# Substitutions in a nanobody against GDP-mannose 4,6-dehydratase

The target is a sequence from a Pseudomonadota GDP-mannose 4,6-dehydratase, possibly one domain of the enzyme: MKVALITGITGQDGAYLSKLLLSKGYDVHGLIRRSASADVINSRLVWVGVADKVTLHDGNLTDVTSLMRVLQEVKPDEIYNL

The starting binder is a 126-residue nanobody: QVQLQESGGGLVQAGGSLRLSCAASGSTGNINLMGWYRQAPGKEREFVAGINRGLIPGYADSVKGRFTISRDNAKNTVYLQMNSLKPEDTAVYYCAVYILIPLSPNAYRLGRKDYWGQGTQVTVSS

Structure prediction before any mutation:
């Protein structure tokens, strides 16, 4: 099973990419900014129907600390920067 | 293949200093991230410090202000200067690297998931 990490997963492209990758049997993880926990749940992920099927992490690609913690935890095969 | 060689660990009294080094060799290509994790007995491995190719560092809150990470891109070597050491810093310190291989402008493959050194023991006595 392949593992994907998506930045911008709560945006329109991220939500549809999540649905596509889930349909291909991927384990899907997202990077989100910590400031919007309620908005994260109610995002386009809910609208597309995948919010309960993805795993979300607080971080971003420009923050070395959060990125290295997420990479160590998730060990993704592919990384999508949306 | 990438091989990692850590050095610089040892026994030191609280308040002391140590400098760790990790040299990466082999098919090192484009090492995007280099850094350090540590694992104390009975605890999970935790992030300590990392640094990207642009020399932008990141630190765990527990080590900010005491540890300094640096990187020599020409030697593919990362260093960790550890000052004001505390007994709670006692752990095996592991060097790690991450290589991101571009697939497209917005997608990367992670070269290997688990580039780790063998670790170096740091022991801080009170």
């Amino acid at each position: 099973m392949k593992v994907a990490l998506i930045t911008g997963i709560t945006g329109q492209d991220g939500a549809y990419l999540s649905k596509l990758l889930l349909s291909k049997g991927y384990d899907v993880h997202g990077l989100i900014r910590r400031s919007a926990s309620a908005d994260v749940i109610n995002s386009r992920l809910v609208w597309v129907g995948v919010a309960d099927k993805v795993t979300l992490h607080d971080g971003n690609l420009t923050d070395v600390t959060s990125l290295m913690r997420v990479l160590q935890e998730v060990k993704p095969d592919e990384i999508y920067n949306l | 293949q990438v091989q990692l060689q850590e050095s610089g660990g040892g026994l030191v009294q609280a308040g002391g200093s140590l400098r760790l080094s990790c040299a990466a060799s082999g098919s090192t290509g484009n090492i995007n991230l280099m850094g350090w994790y540590r694992q104390a007995p009975g605890k999970e491995r935790e992030f300590v410090a990392g640094i990207n190719r642009g020399l932008i560092p990141g630190y765990a809150d527990s080590v900010k202000g005491r540890f300094t990470i640096s990187r020599d891109n020409a030697k593919n070597t990362v260093y960790l200067q550890m000052n004001s050491l505390k007994p709670e810093d006692t752990a095996v310190y592991y060097c790690a690297v991450y290589i991101l291989i571009p697939l497209s402008p917005n997608a990367y493959r992670l070269g290997r998931k688990d580039y780790w050194g063998q670790g170096t023991q740091v022991t801080v006595s009170s």

## The site

The site spans a target helix, including Val64 to Gln72, a loop containing Pro76 and Asp77, and a strand from Glu78 to Asn81. The binder's CDR1, CDR2 and framework face the helix, while CDR3 reaches the helix, loop and strand. Numbering is sequential along each chain and follows no antibody scheme.

Every structure here, and every gain, loss or tie in binding, is a computational estimate with no measurement behind it. All substitutions are in the binder, each variant being made from the best design so far.

## Leu33Phe

When introduced into this binder, Leu33Phe is predicted to impair binding severely. The CDR1 leucine packs against target Leu67 and Met68, whereas the variant has no reliable docked structure. Phenylalanine is also hydrophobic, but its rigid ring may be too bulky here.

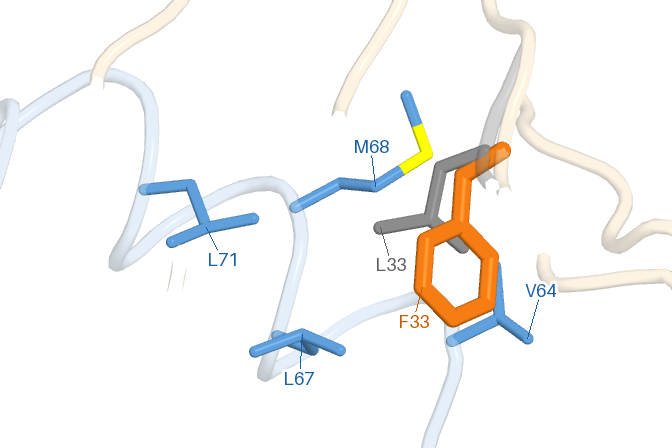
Leu33Phe overlaid on the earlier pose near target Leu67 and Met68, with the old side chain gray, the new one orange and target residues blue. Throughout, dashed lines are the polar contacts of just the one model drawn; only those that persist from model to model count as bonds in the text.

## Tyr108Ile + Leu110Pro

Note that Tyr108Ile + Leu110Pro is expected to weaken the complex. These CDR3 residues make backbone hydrogen bonds to target Ile79 and Asp77, respectively, and Leu110 also rests on target Pro76. The variant's placement is uncertain. Proline lacks an amide hydrogen and could disrupt the pairing, though neither substitution is tested alone.

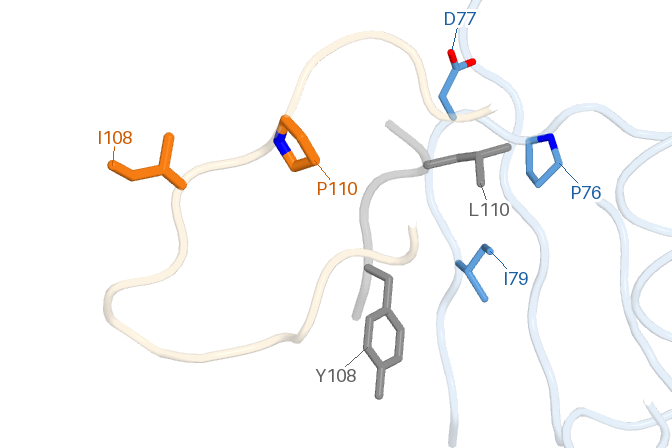
Tyr108Ile + Leu110Pro overlaid on the earlier pose near target Pro76, Asp77 and Ile79.

## Gly35Pro

For the Gly35Pro variant, the modelled interface binds worse. This CDR1 glycine only grazes target Met68, and with proline no dependable pose emerges. Proline's ring restricts the backbone and may distort the binder beneath the interface.

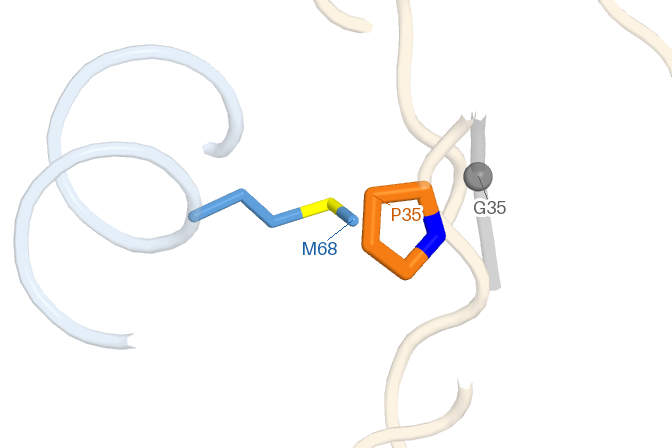
Gly35Pro overlaid on the earlier pose near target Met68.

## Gly50Ile + Tyr98Ile

Versus the best design so far, Gly50Ile + Tyr98Ile is predicted to be much the weaker binder. Gly50 in CDR2 brushes target Val64 and Met68, while Tyr98 in CDR3 lies against target Met68 and Leu71. The variant cannot be placed confidently. Crowding at 50, loss of the ring at 98, or both could be responsible.

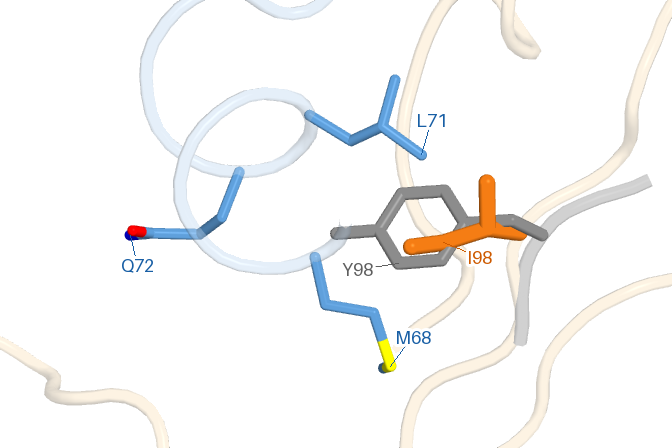
Tyr98Ile overlaid on the earlier pose near target Met68, Leu71 and Gln72.

## Asn52Ile

In this binder, Asn52Ile sharply impairs predicted binding. The CDR2 asparagine sits against target Val64, so a hydrophobic replacement seems reasonable, yet the docking becomes unreliable. Isoleucine branches close to the backbone and may fit the space poorly.

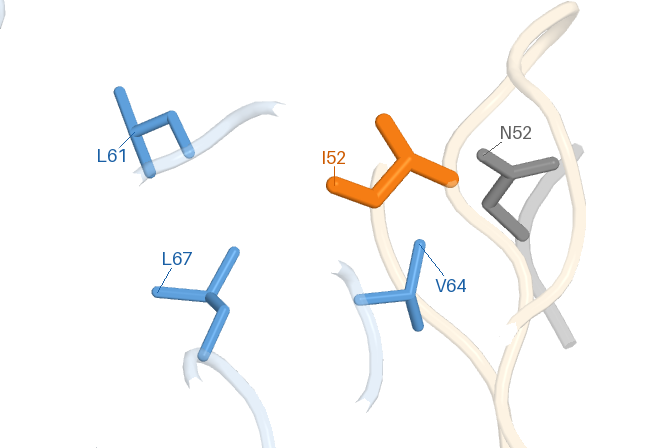
Asn52Ile near target Leu61, Val64 and Leu67.

## Gly58Asn + Tyr59Ser

Gly58Asn + Tyr59Ser is expected to weaken the complex greatly. In CDR2, Gly58 skims target Val64 and Thr65, and the backbone of Tyr59 hydrogen-bonds to that threonine. The variant has no trustworthy pose. Serine could in principle keep a backbone bond, so a new side chain at 58 is a plausible cause, though unproven.

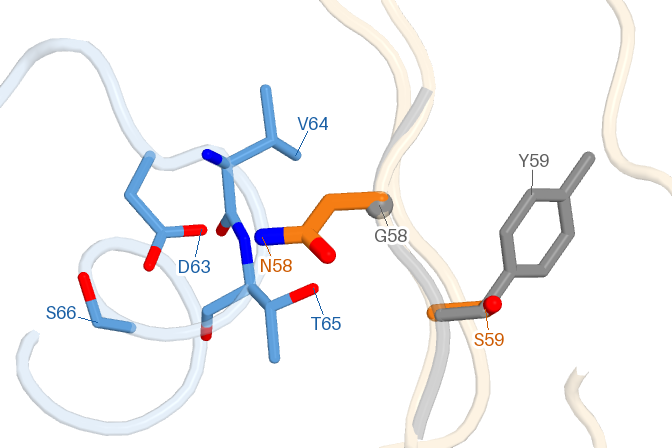
Gly58Asn + Tyr59Ser overlaid on the earlier pose near target Val64 and Thr65.

## Pro57Phe + Asn106His

With Pro57Phe + Asn106His, the computed interface binds far worse. Pro57 in CDR2 lightly touches target Val64, and Asn106 in CDR3 bonds to the backbone of target Asn81 through both backbone and side chain. No confident arrangement replaces these contacts. Either ring could disturb its loop, and their effects cannot be separated.

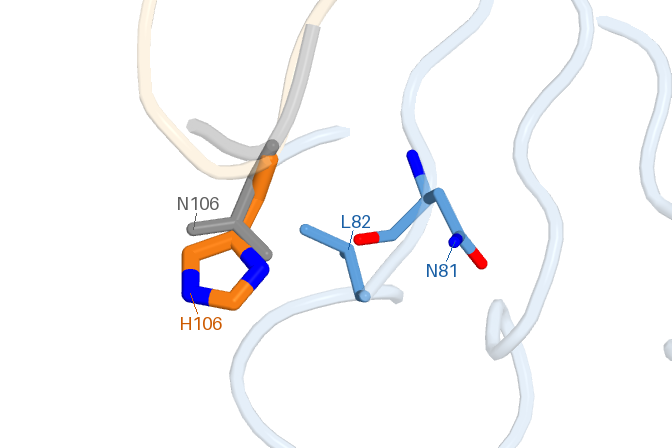
Asn106His near target Asn81 and Leu82.

## Leu100Phe

Against the best design so far, Leu100Phe is predicted to be a much stronger binder. The CDR3 leucine scarcely reaches target Ile79, but phenylalanine packs on both Ile79 and Leu71. Binder Leu110 also gains contact with target Ile79. The larger ring appears to fill a hydrophobic space between helix and strand. Phe100 is carried forward.

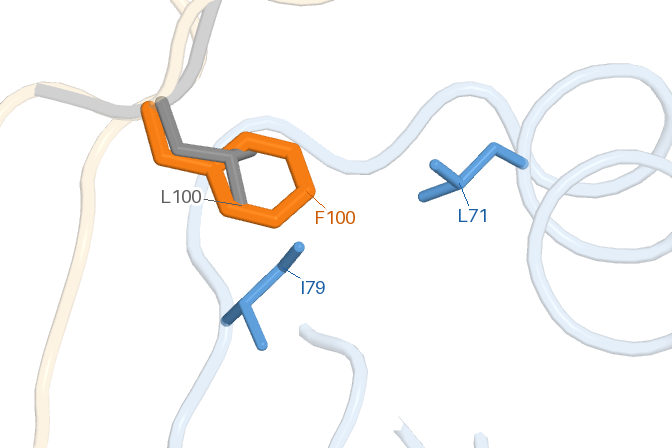
Leu100Phe near target Leu71 and Ile79.

## Gly58Leu + Tyr59Leu

When introduced together, Gly58Leu + Tyr59Leu badly impairs modelled binding. The original residues approach target Val64 and Thr65, with a backbone bond from position 59, but the variant finds no dependable pose. As with asparagine, a side chain at 58 may crowd the helix, although the tyrosine is again lost too.

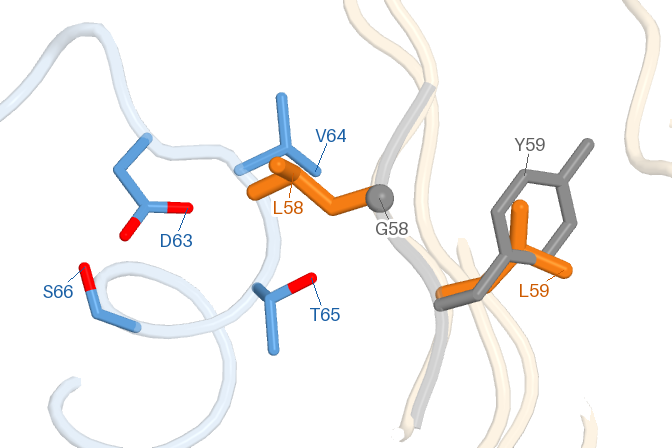
Gly58Leu + Tyr59Leu overlaid on the earlier pose near target Val64 and Thr65.

## Leu33Ile + Arg112Tyr

Leu33Ile + Arg112Tyr is expected to leave the strength of the complex about unchanged. Isoleucine keeps the packing on target Leu67 and Met68, and neither side chain at CDR3 position 112 touches the target steadily. Binder Leu110 loses contact with target Ile79, as does framework Trp116 with target Gln72. The pair is not kept.

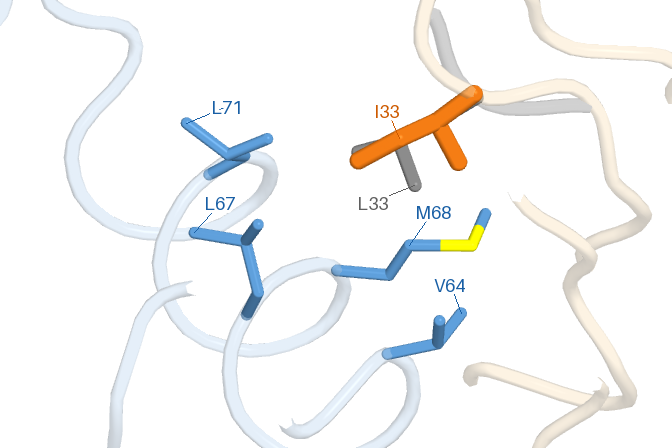
Leu33Ile, paired here with Arg112Tyr, near target Leu67 and Met68.

## Leu33Ile

For Leu33Ile alone, the predicted interface binds far worse. Isoleucine still meets target Leu67 and Met68, and binder Lys113 gains packing on target Asp77, so the contacts do not explain the drop. Arg112Tyr may have offset this cost in the previous variant. A neutral pair need not consist of neutral substitutions.

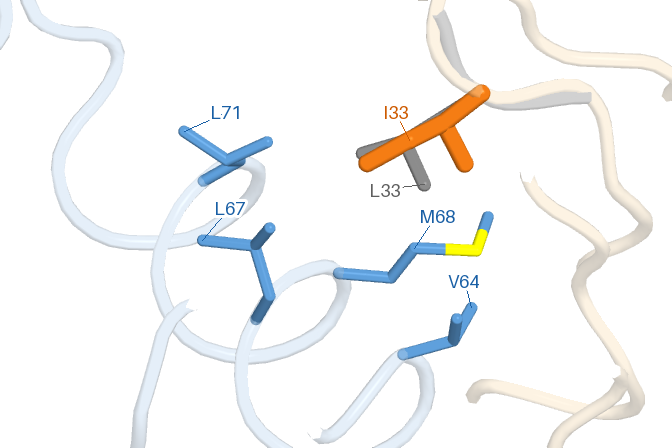
Leu33Ile near target Val64, Leu67, Met68 and Leu71.

## Tyr59Arg + Tyr108Phe

Compared with the best design so far, Tyr59Arg + Tyr108Phe is predicted to be about as good a binder. Arg59 preserves the backbone bond to target Thr65, and Phe108 the one to target Ile79. Main-chain bonds can survive a change of side chain, which may explain the tolerance. Neither substitution is retained.

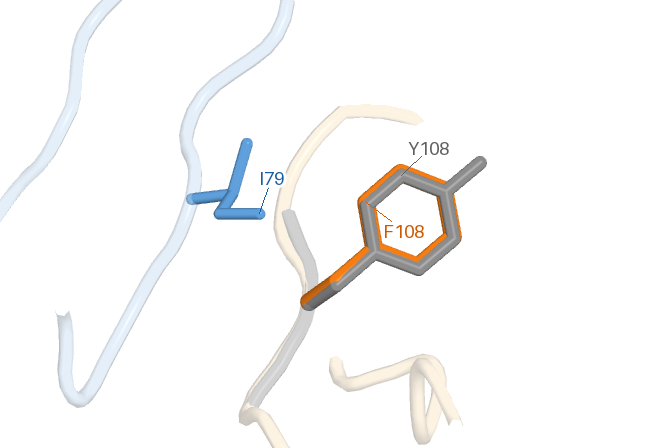
Tyr108Phe near target Ile79.

## Tyr98Leu + Phe100Ser

In this binder, Tyr98Leu + Phe100Ser is computed to impair binding heavily. Together the two CDR3 rings cover target Met68, Leu71 and Ile79, and without them the pose is uncertain. Smaller side chains, one of them polar, probably leave this hydrophobic surface poorly covered.

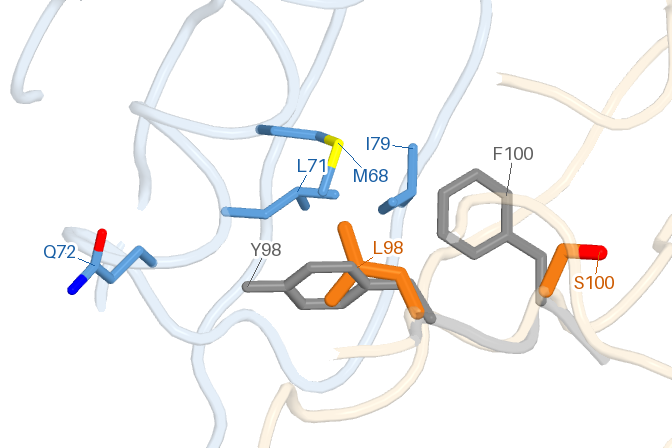
Tyr98Leu + Phe100Ser overlaid on the earlier pose near target Met68, Leu71 and Ile79.

## Leu110Phe + Gly111Leu

Note that Leu110Phe + Gly111Leu is expected to strengthen the complex. Leu110 packs on target Pro76 and Ile79 and pairs its backbone with Asp77, whereas Phe110 pairs with target Ile79. Leu111 grazes target Asp77, where glycine had no steady contact.

In effect, CDR3 slides two residues along the strand. Binder Tyr108 gives up target Ile79, takes over the backbone pairing with Asn81 from binder Asn106, and replaces binder Ala107 against target Tyr80. Binder Arg109 gains a salt bridge to target Glu78. This new alignment may explain the gain, which cannot be assigned to either substitution. Both are carried forward.

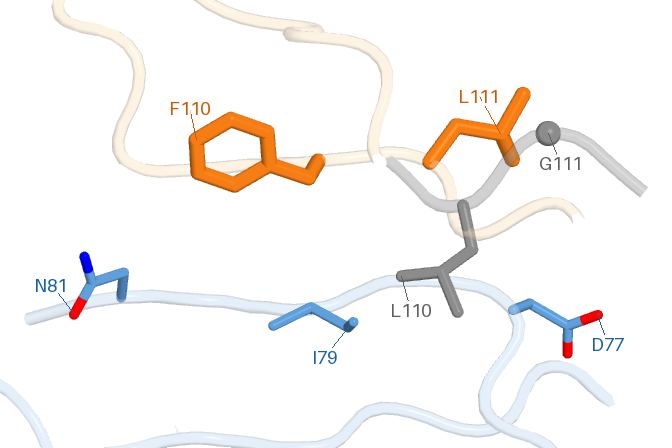
Leu110Phe + Gly111Leu near target Asp77, Ile79 and Asn81, with the old binder overlaid on the new pose.

## Gly58His + Arg109Lys

For the Gly58His + Arg109Lys variant, the modelled interface binds much worse. Gly58 lies close to target Val64 and Thr65. Arg109, besides its salt bridge, hydrogen-bonds to and packs on target Tyr80. The variant has no reliable pose. Lysine keeps the charge but lacks arginine's flat, bond-rich tip, and histidine may crowd the helix, so either could contribute.

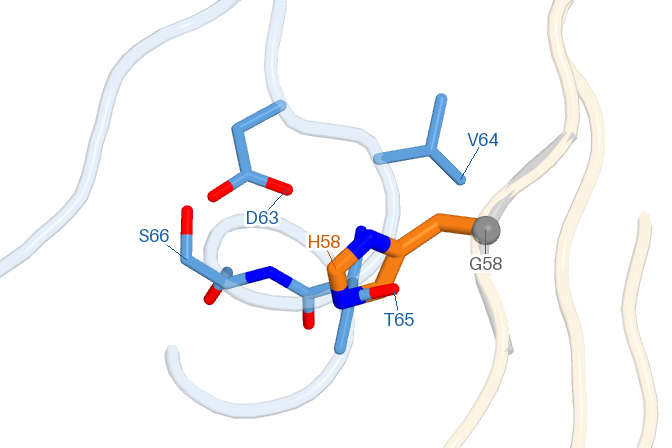
Gly58His overlaid on the earlier pose near target Val64 and Thr65.

## Tyr108Ile + Arg112Leu

Versus the best design so far, Tyr108Ile + Arg112Leu is predicted to be the stronger binder. Ile108 keeps the backbone pairing with target Asn81 but drops tyrosine's packing on Tyr80 and Leu82. Since the slide, Arg112 has rested on target Lys75, Pro76 and Ile79. Leucine retains the packing on Pro76 and Ile79 and the backbone pairing with target Asp77, losing the Lys75 contact and a hydrogen bond to Pro76.

Contacts are lost, so they do not readily explain the gain. Leucine may better suit this hydrophobic spot, and isoleucine favors an extended backbone. Both are carried forward.

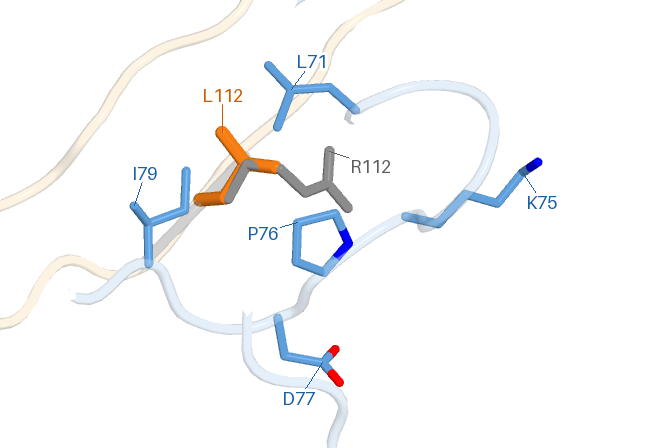
Arg112Leu near target Lys75, Pro76, Asp77 and Ile79.

## Phe100Leu + Leu112Asp

When introduced into this binder, Phe100Leu + Leu112Asp greatly impairs predicted binding. Leu100 loses target Leu71 and only skims Ile79, while Asp112 has no steady contact. Binder Ile108 loses its pairing with target Asn81, and binder Arg109 its hold on target Tyr80. Undoing the favorable Phe100 probably costs packing, and aspartate may suit neither the hydrophobic spot nor the nearby target Asp77.

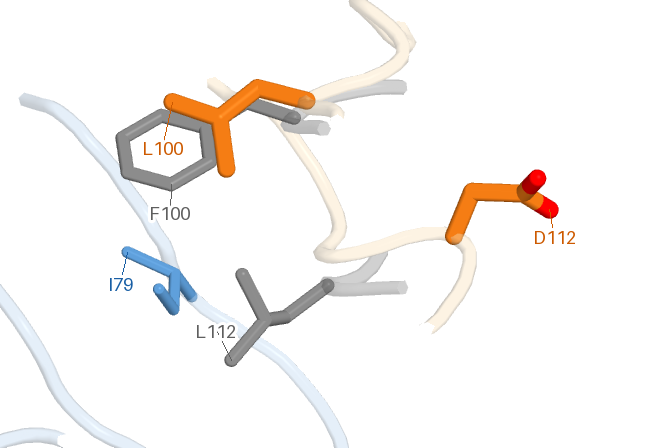
Phe100Leu + Leu112Asp near target Ile79, with the old binder overlaid on the new pose.

## Gly58Leu

Gly58Leu is expected to weaken the complex markedly. Glycine's light contact with target Val64 and Thr65 gives way to an uncertain pose, this time with no second substitution involved. Asparagine, leucine and histidine have all accompanied large predicted losses here, suggesting that the position needs glycine's small size or backbone freedom.

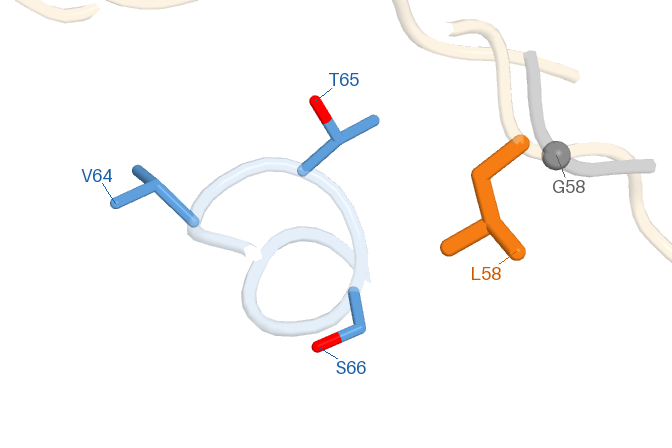
Gly58Leu near target Val64, Thr65 and Ser66.

## The resulting design

The best design overall carries Leu100Phe + Tyr108Ile + Leu110Phe + Gly111Leu + Arg112Leu: QVQLQESGGGLVQAGGSLRLSCAASGSTGNINLMGWYRQAPGKEREFVAGINRGLIPGYADSVKGRFTISRDNAKNTVYLQMNSLKPEDTAVYYCAVYIFIPLSPNAIRFLLKDYWGQGTQVTVSS

It is predicted to bind far better than the starting nanobody, with a confidently modelled interface.

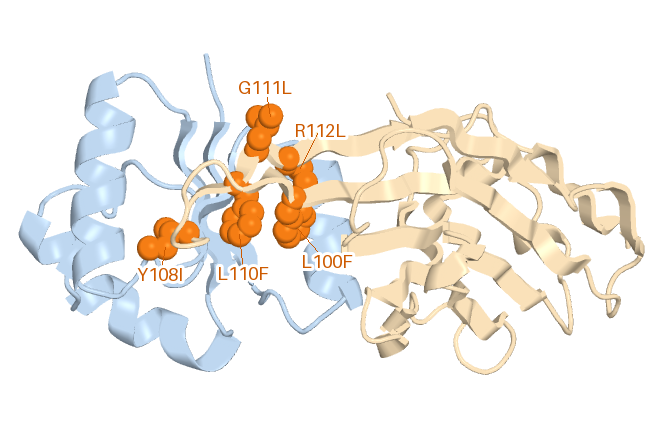
The final complex, with the target pale blue, the binder pale orange and side chains that differ from the start as orange spheres.

## What this target wants from a binder

The predictions favor closely fitted hydrophobic cover over target Leu67, Met68, Leu71 and Ile79, supplied by binder Leu33, Tyr98 and especially Phe100. Framework Tyr37, Phe47 and Trp116 also rest on the helix, though none was varied. In CDR2, they favor Asn52, Gly58 and a backbone bond from position 59 to target Thr65.

Along the target's strand and loop, the predictions favor backbone pairing of binder Ile108, Phe110 and Leu112 with Asn81, Ile79 and Asp77, respectively. Arginine at 109 complements target Glu78 and Tyr80, and leucine at 112 covers target Pro76 and Ile79.

They argue against phenylalanine or a lone isoleucine substitution at 33, proline at 35, isoleucine at 52, added bulk at 58 and a smaller side chain at 100. Proline at 110, aspartate at 112 and loss of the ring at 98 also look unfavorable, though each was tested only in combination.